# Designing a minibinder for a phage head closure protein

The target is the phage head closure protein from Bittarella massiliensis.

Target sequence: MKIFDLRTTSPPGEVPVEELADTPAAVLRYKERMVGLTRQELAMQENINISHVLRCPLCTGVTTAQVAVMADGSQHNIRKVQTVDGPGLHEMDLTLERVARPYELR

Starting binder: SIPVEEFVRLLVEQAVSPFPKGGFEVMENMIRTQVKYYVKENPQYSFDEVLELVEKGVEEYIEANQ

All structures and binding changes described here are computed predictions, not laboratory measurements.

## 1. Val26 and Met27

The first variant has isoleucine in place of the binder's Val26 and tyrosine in place of Met27, both of which rest against target Val27. Predicted binding is essentially unchanged. Both larger side chains still meet Val27, suggesting room for hydrophobic bulk but little reward. The starting design remains the parent.

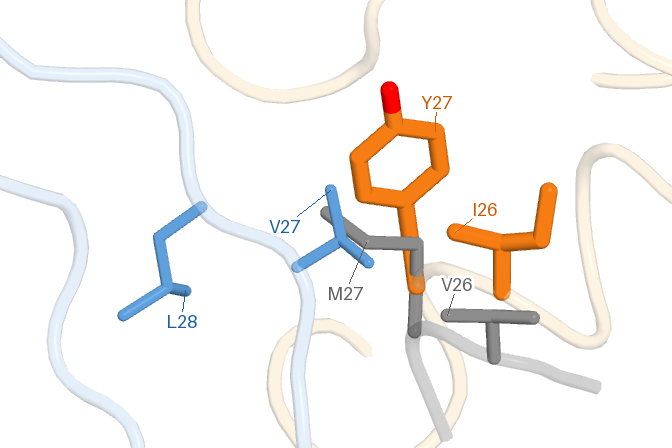
Ile26 and Tyr27 near target Val27 and Leu28, with old side chains gray, new ones orange and target residues blue. Each close-up shows one of several predicted models, with close polar atoms joined by dashes; some don't hold up in repeat predictions, and the text doesn't count them.

## 2. Gln34 and Tyr37

Histidine goes in place of Gln34, and valine in place of Tyr37, on the binder's second helix. The glutamine hydrogen-bonds to the backbone of target Leu58 and His90 and touches Leu89; the tyrosine lies against Leu58 and His90. The variant is predicted to bind far worse, and no reliable pose emerges. Disturbing two neighbors that bridge the same target loops may remove an anchor.

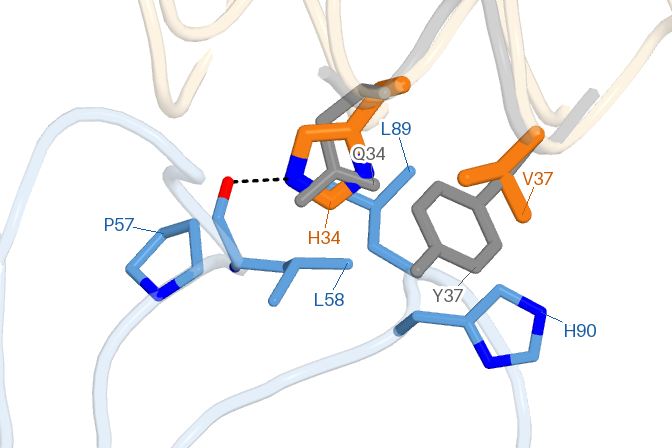
His34 and Val37 with target Pro57, Leu58, Leu89 and His90.

## 3. Gln14 and Gln34

Here histidine stands in place of Gln14, which contacts target Pro57 and Leu89, and asparagine in place of the hydrogen-bonding Gln34. The modelled interaction gets much weaker, leaving the binder's placement uncertain. Asparagine keeps the amide but is a carbon shorter, perhaps too short to reach the target backbone. His14 may also contribute.

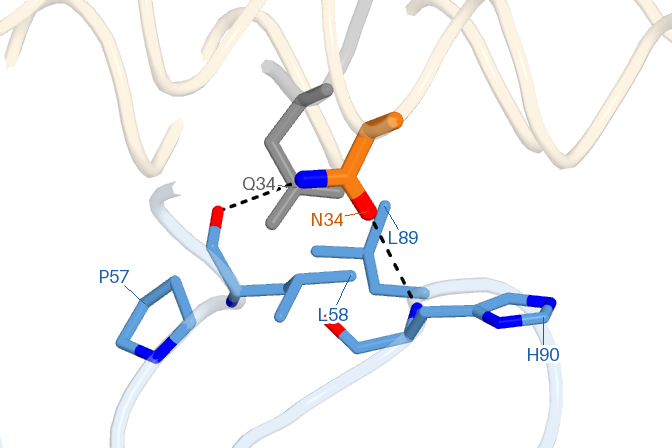
Asn34 with target Pro57, Leu58, Leu89 and His90.

## 4. Ile2 and Leu10

This variant carries arginine in place of Ile2, which grazes target Pro87 and Gly88, and lysine in place of Leu10, which packs against Leu89. It comes out behind in the prediction. Arg2 finds no consistent partner and Lys10 only brushes Leu89. Charged side chains probably cover this nonpolar loop poorly.

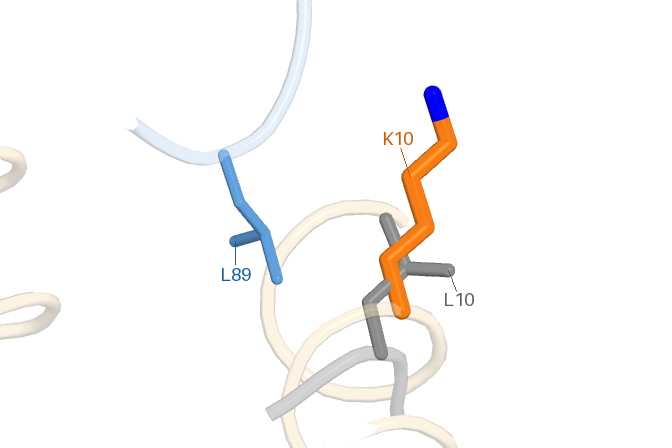
Lys10 beside target Leu89.

## 5. Phe19 and Tyr37

Leucine is put in place of Phe19, a marginal neighbor of target Val27, and aspartate in place of Tyr37, the ring against Leu58 and His90. By the model, this variant is far less likely to bind, and it has no dependable pose. A short, charged side chain plausibly cannot supply the ring's packing, though Leu19 may share responsibility.

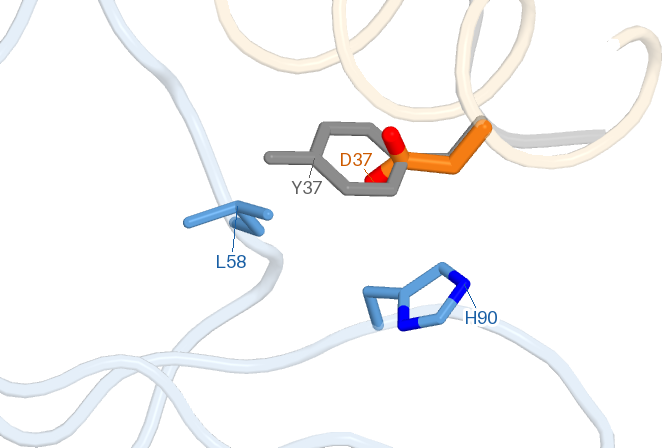
Asp37 with target Leu58 and His90, the variant overlaid on the parent's pose.

## 6. Gln14 and Val26

The mutations are leucine in place of Gln14, next to target Pro57 and Leu89, and proline in place of Val26, next to Val27. Predicted binding weakens. Leu14 keeps Pro57 but loses Leu89, and Pro26 hardly reaches Val27. Proline also lacks a backbone NH, which may unsettle the binder's second strand.

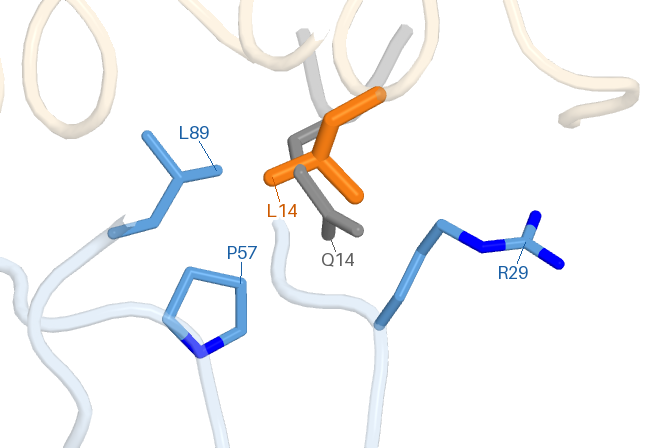
Leu14 with target Arg29, Pro57 and Leu89.

## 7. Ser17 and Pro20

On the binder's first strand, isoleucine goes in place of Ser17, which touches target Arg29, and glutamate in place of Pro20, which has no regular target contact. The variant is predicted to bind better and becomes the parent. Ile17 packs against both Val27 and Arg29, and binder Glu13 gains a backbone hydrogen bond to Arg29. Isoleucine suits strands and covers more nonpolar surface, making it the likelier contributor. Glu20 stays clear of the target but could act through the fold.

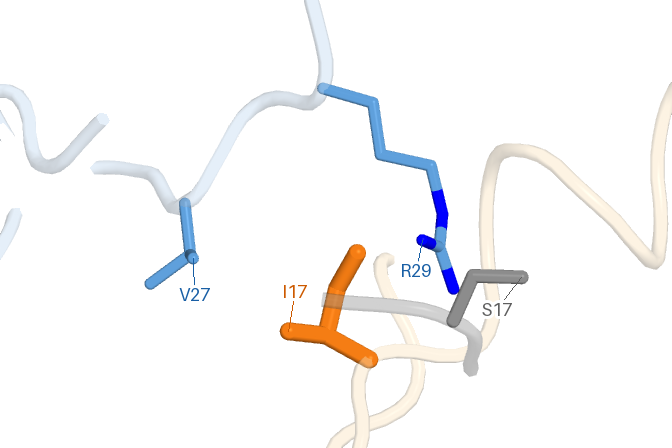
Ile17 with target Val27 and Arg29.

## 8. Glu25 and Asn29

Next come aspartate in place of Glu25, which skims target Val27, and histidine in place of Asn29, which hydrogen-bonds to the backbone and side chain of Thr60. The modelled interaction gets weaker. Both new residues keep these contacts, so the interface offers no clear explanation.

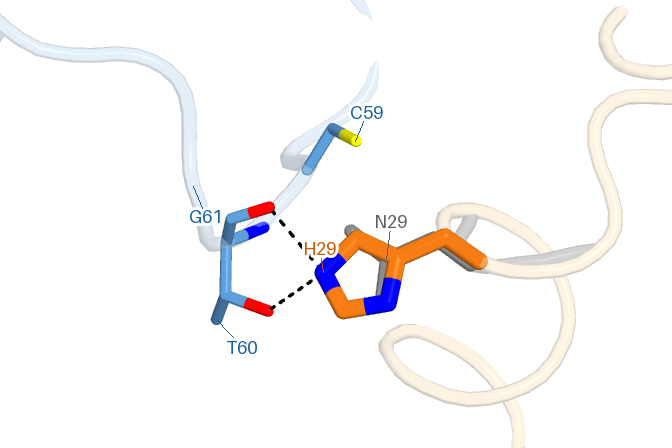
His29 with target Cys59, Thr60 and Gly61.

## 9. Leu10 and Met27

This variant has glutamine in place of Leu10, against target Leu89, and histidine in place of Met27, against Ala26 and Val27. It falls behind the parent in the prediction. Gln10 still meets Leu89, while His27 trades its partners for Cys59. Both mutations bring polar groups to largely nonpolar surfaces, a likely cost.

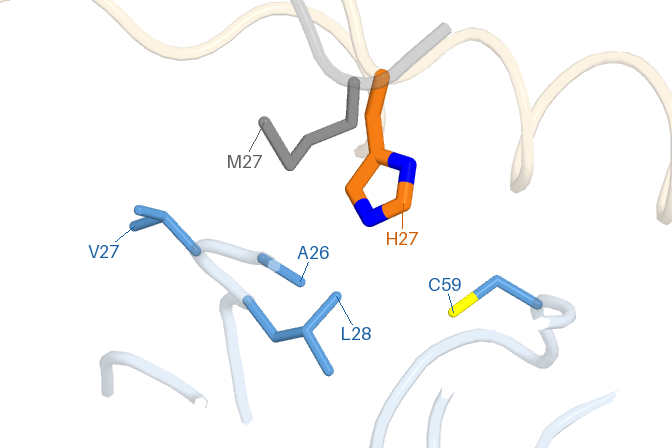
His27 with target Ala26, Val27, Leu28 and Cys59.

## 10. Glu13 and Glu41

Threonine stands in place of Glu13, which makes a backbone hydrogen bond to target Arg29, and aspartate in place of Glu41, which hydrogen-bonds to His90. The variant is predicted to bind worse. Both bonds survive, leaving the cause unclear, although threonine and aspartate generally favor helices less than glutamate does.

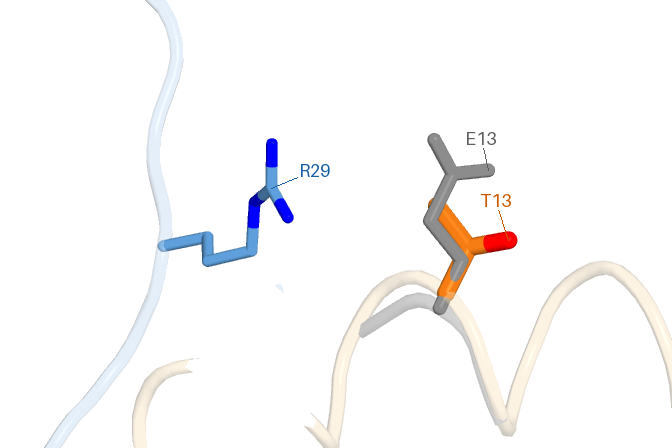
Thr13 beside target Arg29.

## 11. Tyr37 and Phe47

Histidine goes in place of Tyr37, against target Leu58 and His90, and tyrosine in place of Phe47, away from the interface. The modelled interaction gets stronger, and both mutations are carried forward. His37 packs against His90 alone, and Tyr47 has no lasting target contact, so the contacts do not explain the gain. Unlike valine and aspartate, histidine preserves a flat ring, which may be what this position needs.

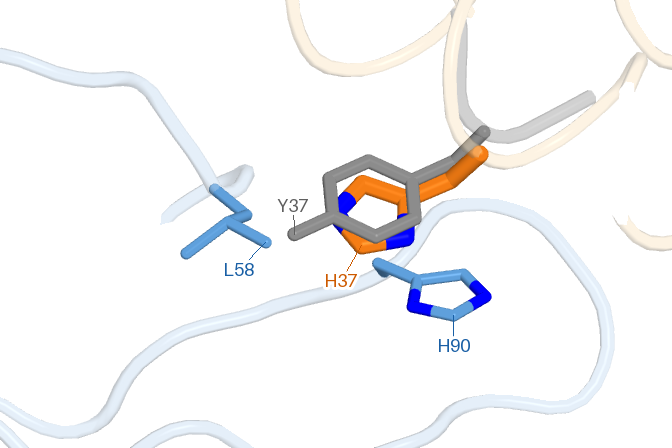
His37 with target Leu58 and His90.

## 12. Ile17 and Asn29

The variant has valine in place of Ile17, which covers target Val27 and Arg29, and leucine in place of Asn29, which in this parent only grazes Cys59 and Thr60. It is less likely to bind, by the model. Leu29 packs against Cys59 and Gly61, and nearby contacts rearrange, but Val17 loses steady touch with the target. Isoleucine's extra carbon may provide necessary reach.

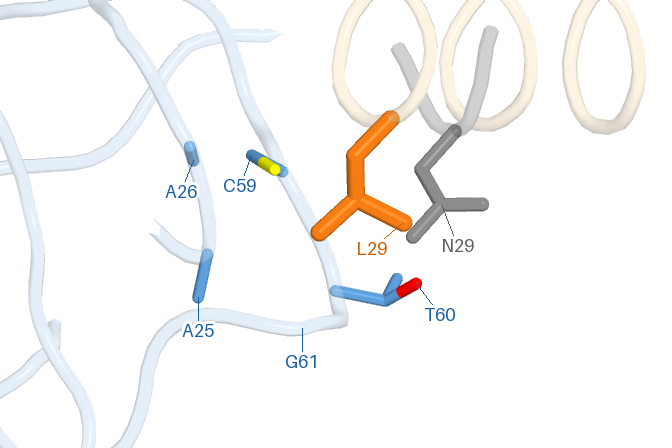
Leu29 with target Ala25, Ala26, Cys59, Thr60 and Gly61.

## 13. Leu11 and Thr33

Methionine is put in place of Leu11, lightly touching target Leu89, and valine in place of Thr33, which packs against Leu58 and Cys59 and hydrogen-bonds to the Thr60 backbone. Predicted binding drops sharply, with no trustworthy pose. Valine resembles threonine in shape but lacks its hydroxyl, so a lost hydrogen bond is a plausible cause, though Met11 cannot be excluded.

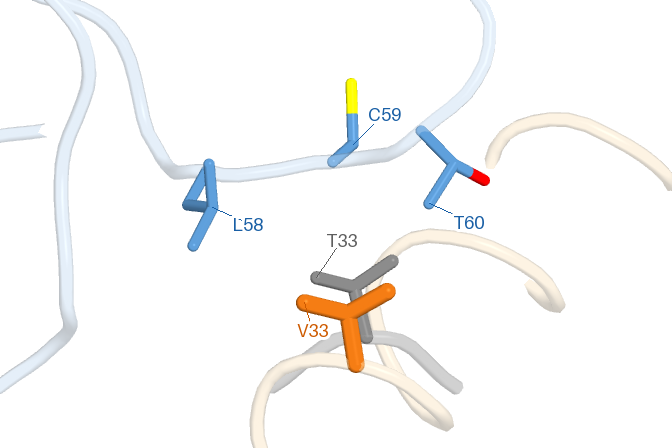
Val33 with target Leu58, Cys59 and Thr60.

## 14. Leu10 and Glu13

Here tyrosine stands in place of Leu10, beside target Leu89, and aspartate in place of Glu13, with its backbone hydrogen bond to Arg29. The variant comes out behind in the prediction. Tyr10 still meets Leu89, and Asp13 keeps the bond and adds a salt bridge to Arg29. Binder Pro18 and Lys21 gain contacts, but Val16 loses its backbone bond to Arg29, and Met27 leaves Ala26 and Val27. This rearrangement may cost more than the salt bridge returns.

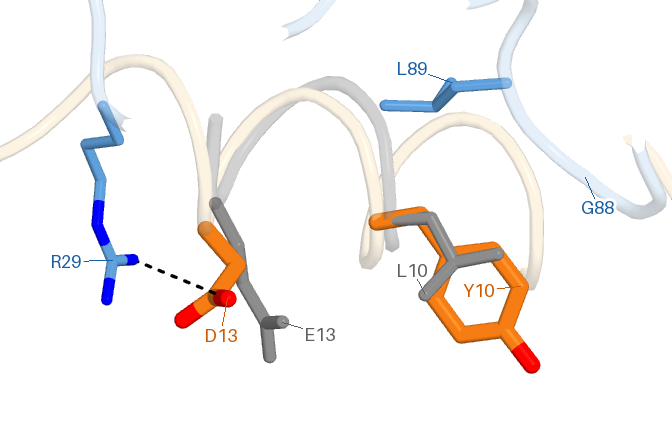
Tyr10 and Asp13 with target Arg29, Gly88 and Leu89.

## 15. Glu25 and Glu52

The mutations are tyrosine in place of Glu25, at the edge of target Val27, and arginine in place of Glu52, which lies off the interface. The variant is predicted to bind better and becomes the parent. Tyr25 packs against Ala26 and Val27 and hydrogen-bonds to the Pro24 backbone, while binder Met27 gains Leu28 and Cys59. A ring with a polar tip seems well matched to this strand, although Arg52, still without a target partner, could help indirectly.

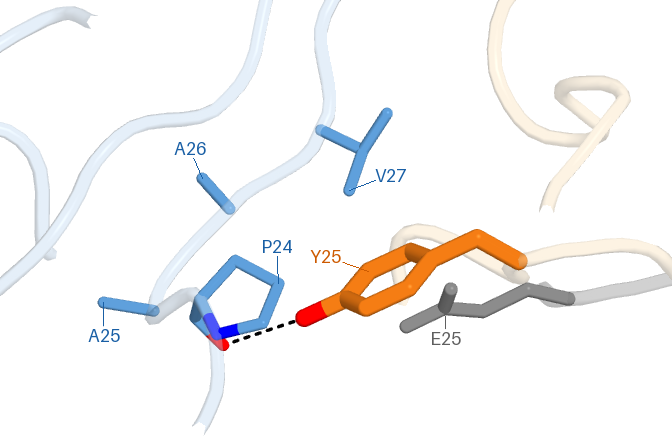
Tyr25 with target Pro24, Ala25, Ala26 and Val27.

## 16. Gln34 and Tyr61

Histidine goes in place of Gln34, which bonds to the backbone of target Leu58 and His90 and touches Leu89, and phenylalanine in place of Tyr61, which brushes Arg29. The modelled interaction gets far weaker. His34 keeps the Leu58 bond and packs against Leu58 and His90, but loses the His90 bond and the Leu89 contact, though binder Leu11 now packs there. Phe61 drifts from the target, and binder Tyr25 and Met27 shed contacts. A rigid ring probably cannot reproduce glutamine's bridging geometry.

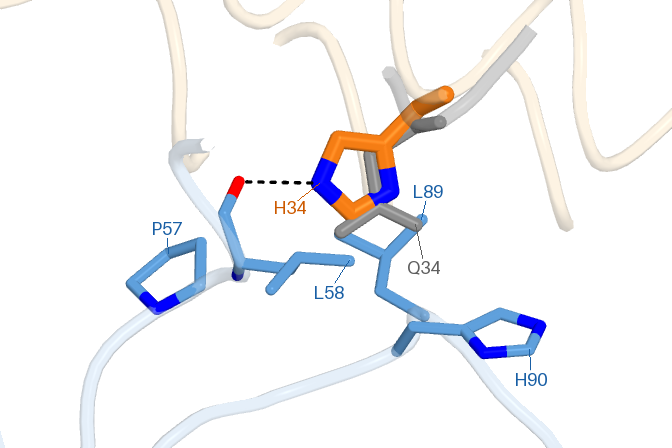
His34 with target Pro57, Leu58, Leu89 and His90.

## What the target wants

The best design is variant 15, which carries Ile17, Glu20, Tyr25, His37, Tyr47 and Arg52. It is predicted to bind far better than the starting design, with a confidently modelled interface.

Final binder: SIPVEEFVRLLVEQAVIPFEKGGFYVMENMIRTQVKHYVKENPQYSYDEVLRLVEKGVEEYIEANQ

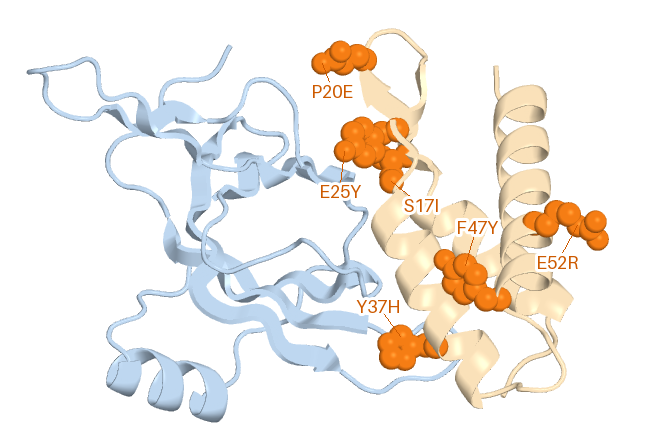
The final complex, with the target pale blue, the binder pale orange and side chains that differ from the start as orange spheres.

Because mutations come in pairs, each position's role is an inference. The predictions favor a polar anchor on the binder's second helix: Gln34 bonded to the backbone of target Leu58 and His90, and Thr33 to that of Thr60. Beside them, a ring at position 37 and Glu41 engage target His90.

Around this anchor, they favor nonpolar coverage. Binder Phe7 and Leu10, with Gln14, surround target Leu89, and Met30 rests on Pro57 and Cys59. Binder Ile17, Phe19, Tyr25 and Met27 gather around target Val27, while Glu13 and Val16 make backbone hydrogen bonds to Arg29.

The predictions disfavor replacing Gln34 or Thr33, losing the ring at 37, shortening Ile17, putting proline at 26, and exchanging Leu10 for a charged, polar or bulkier side chain.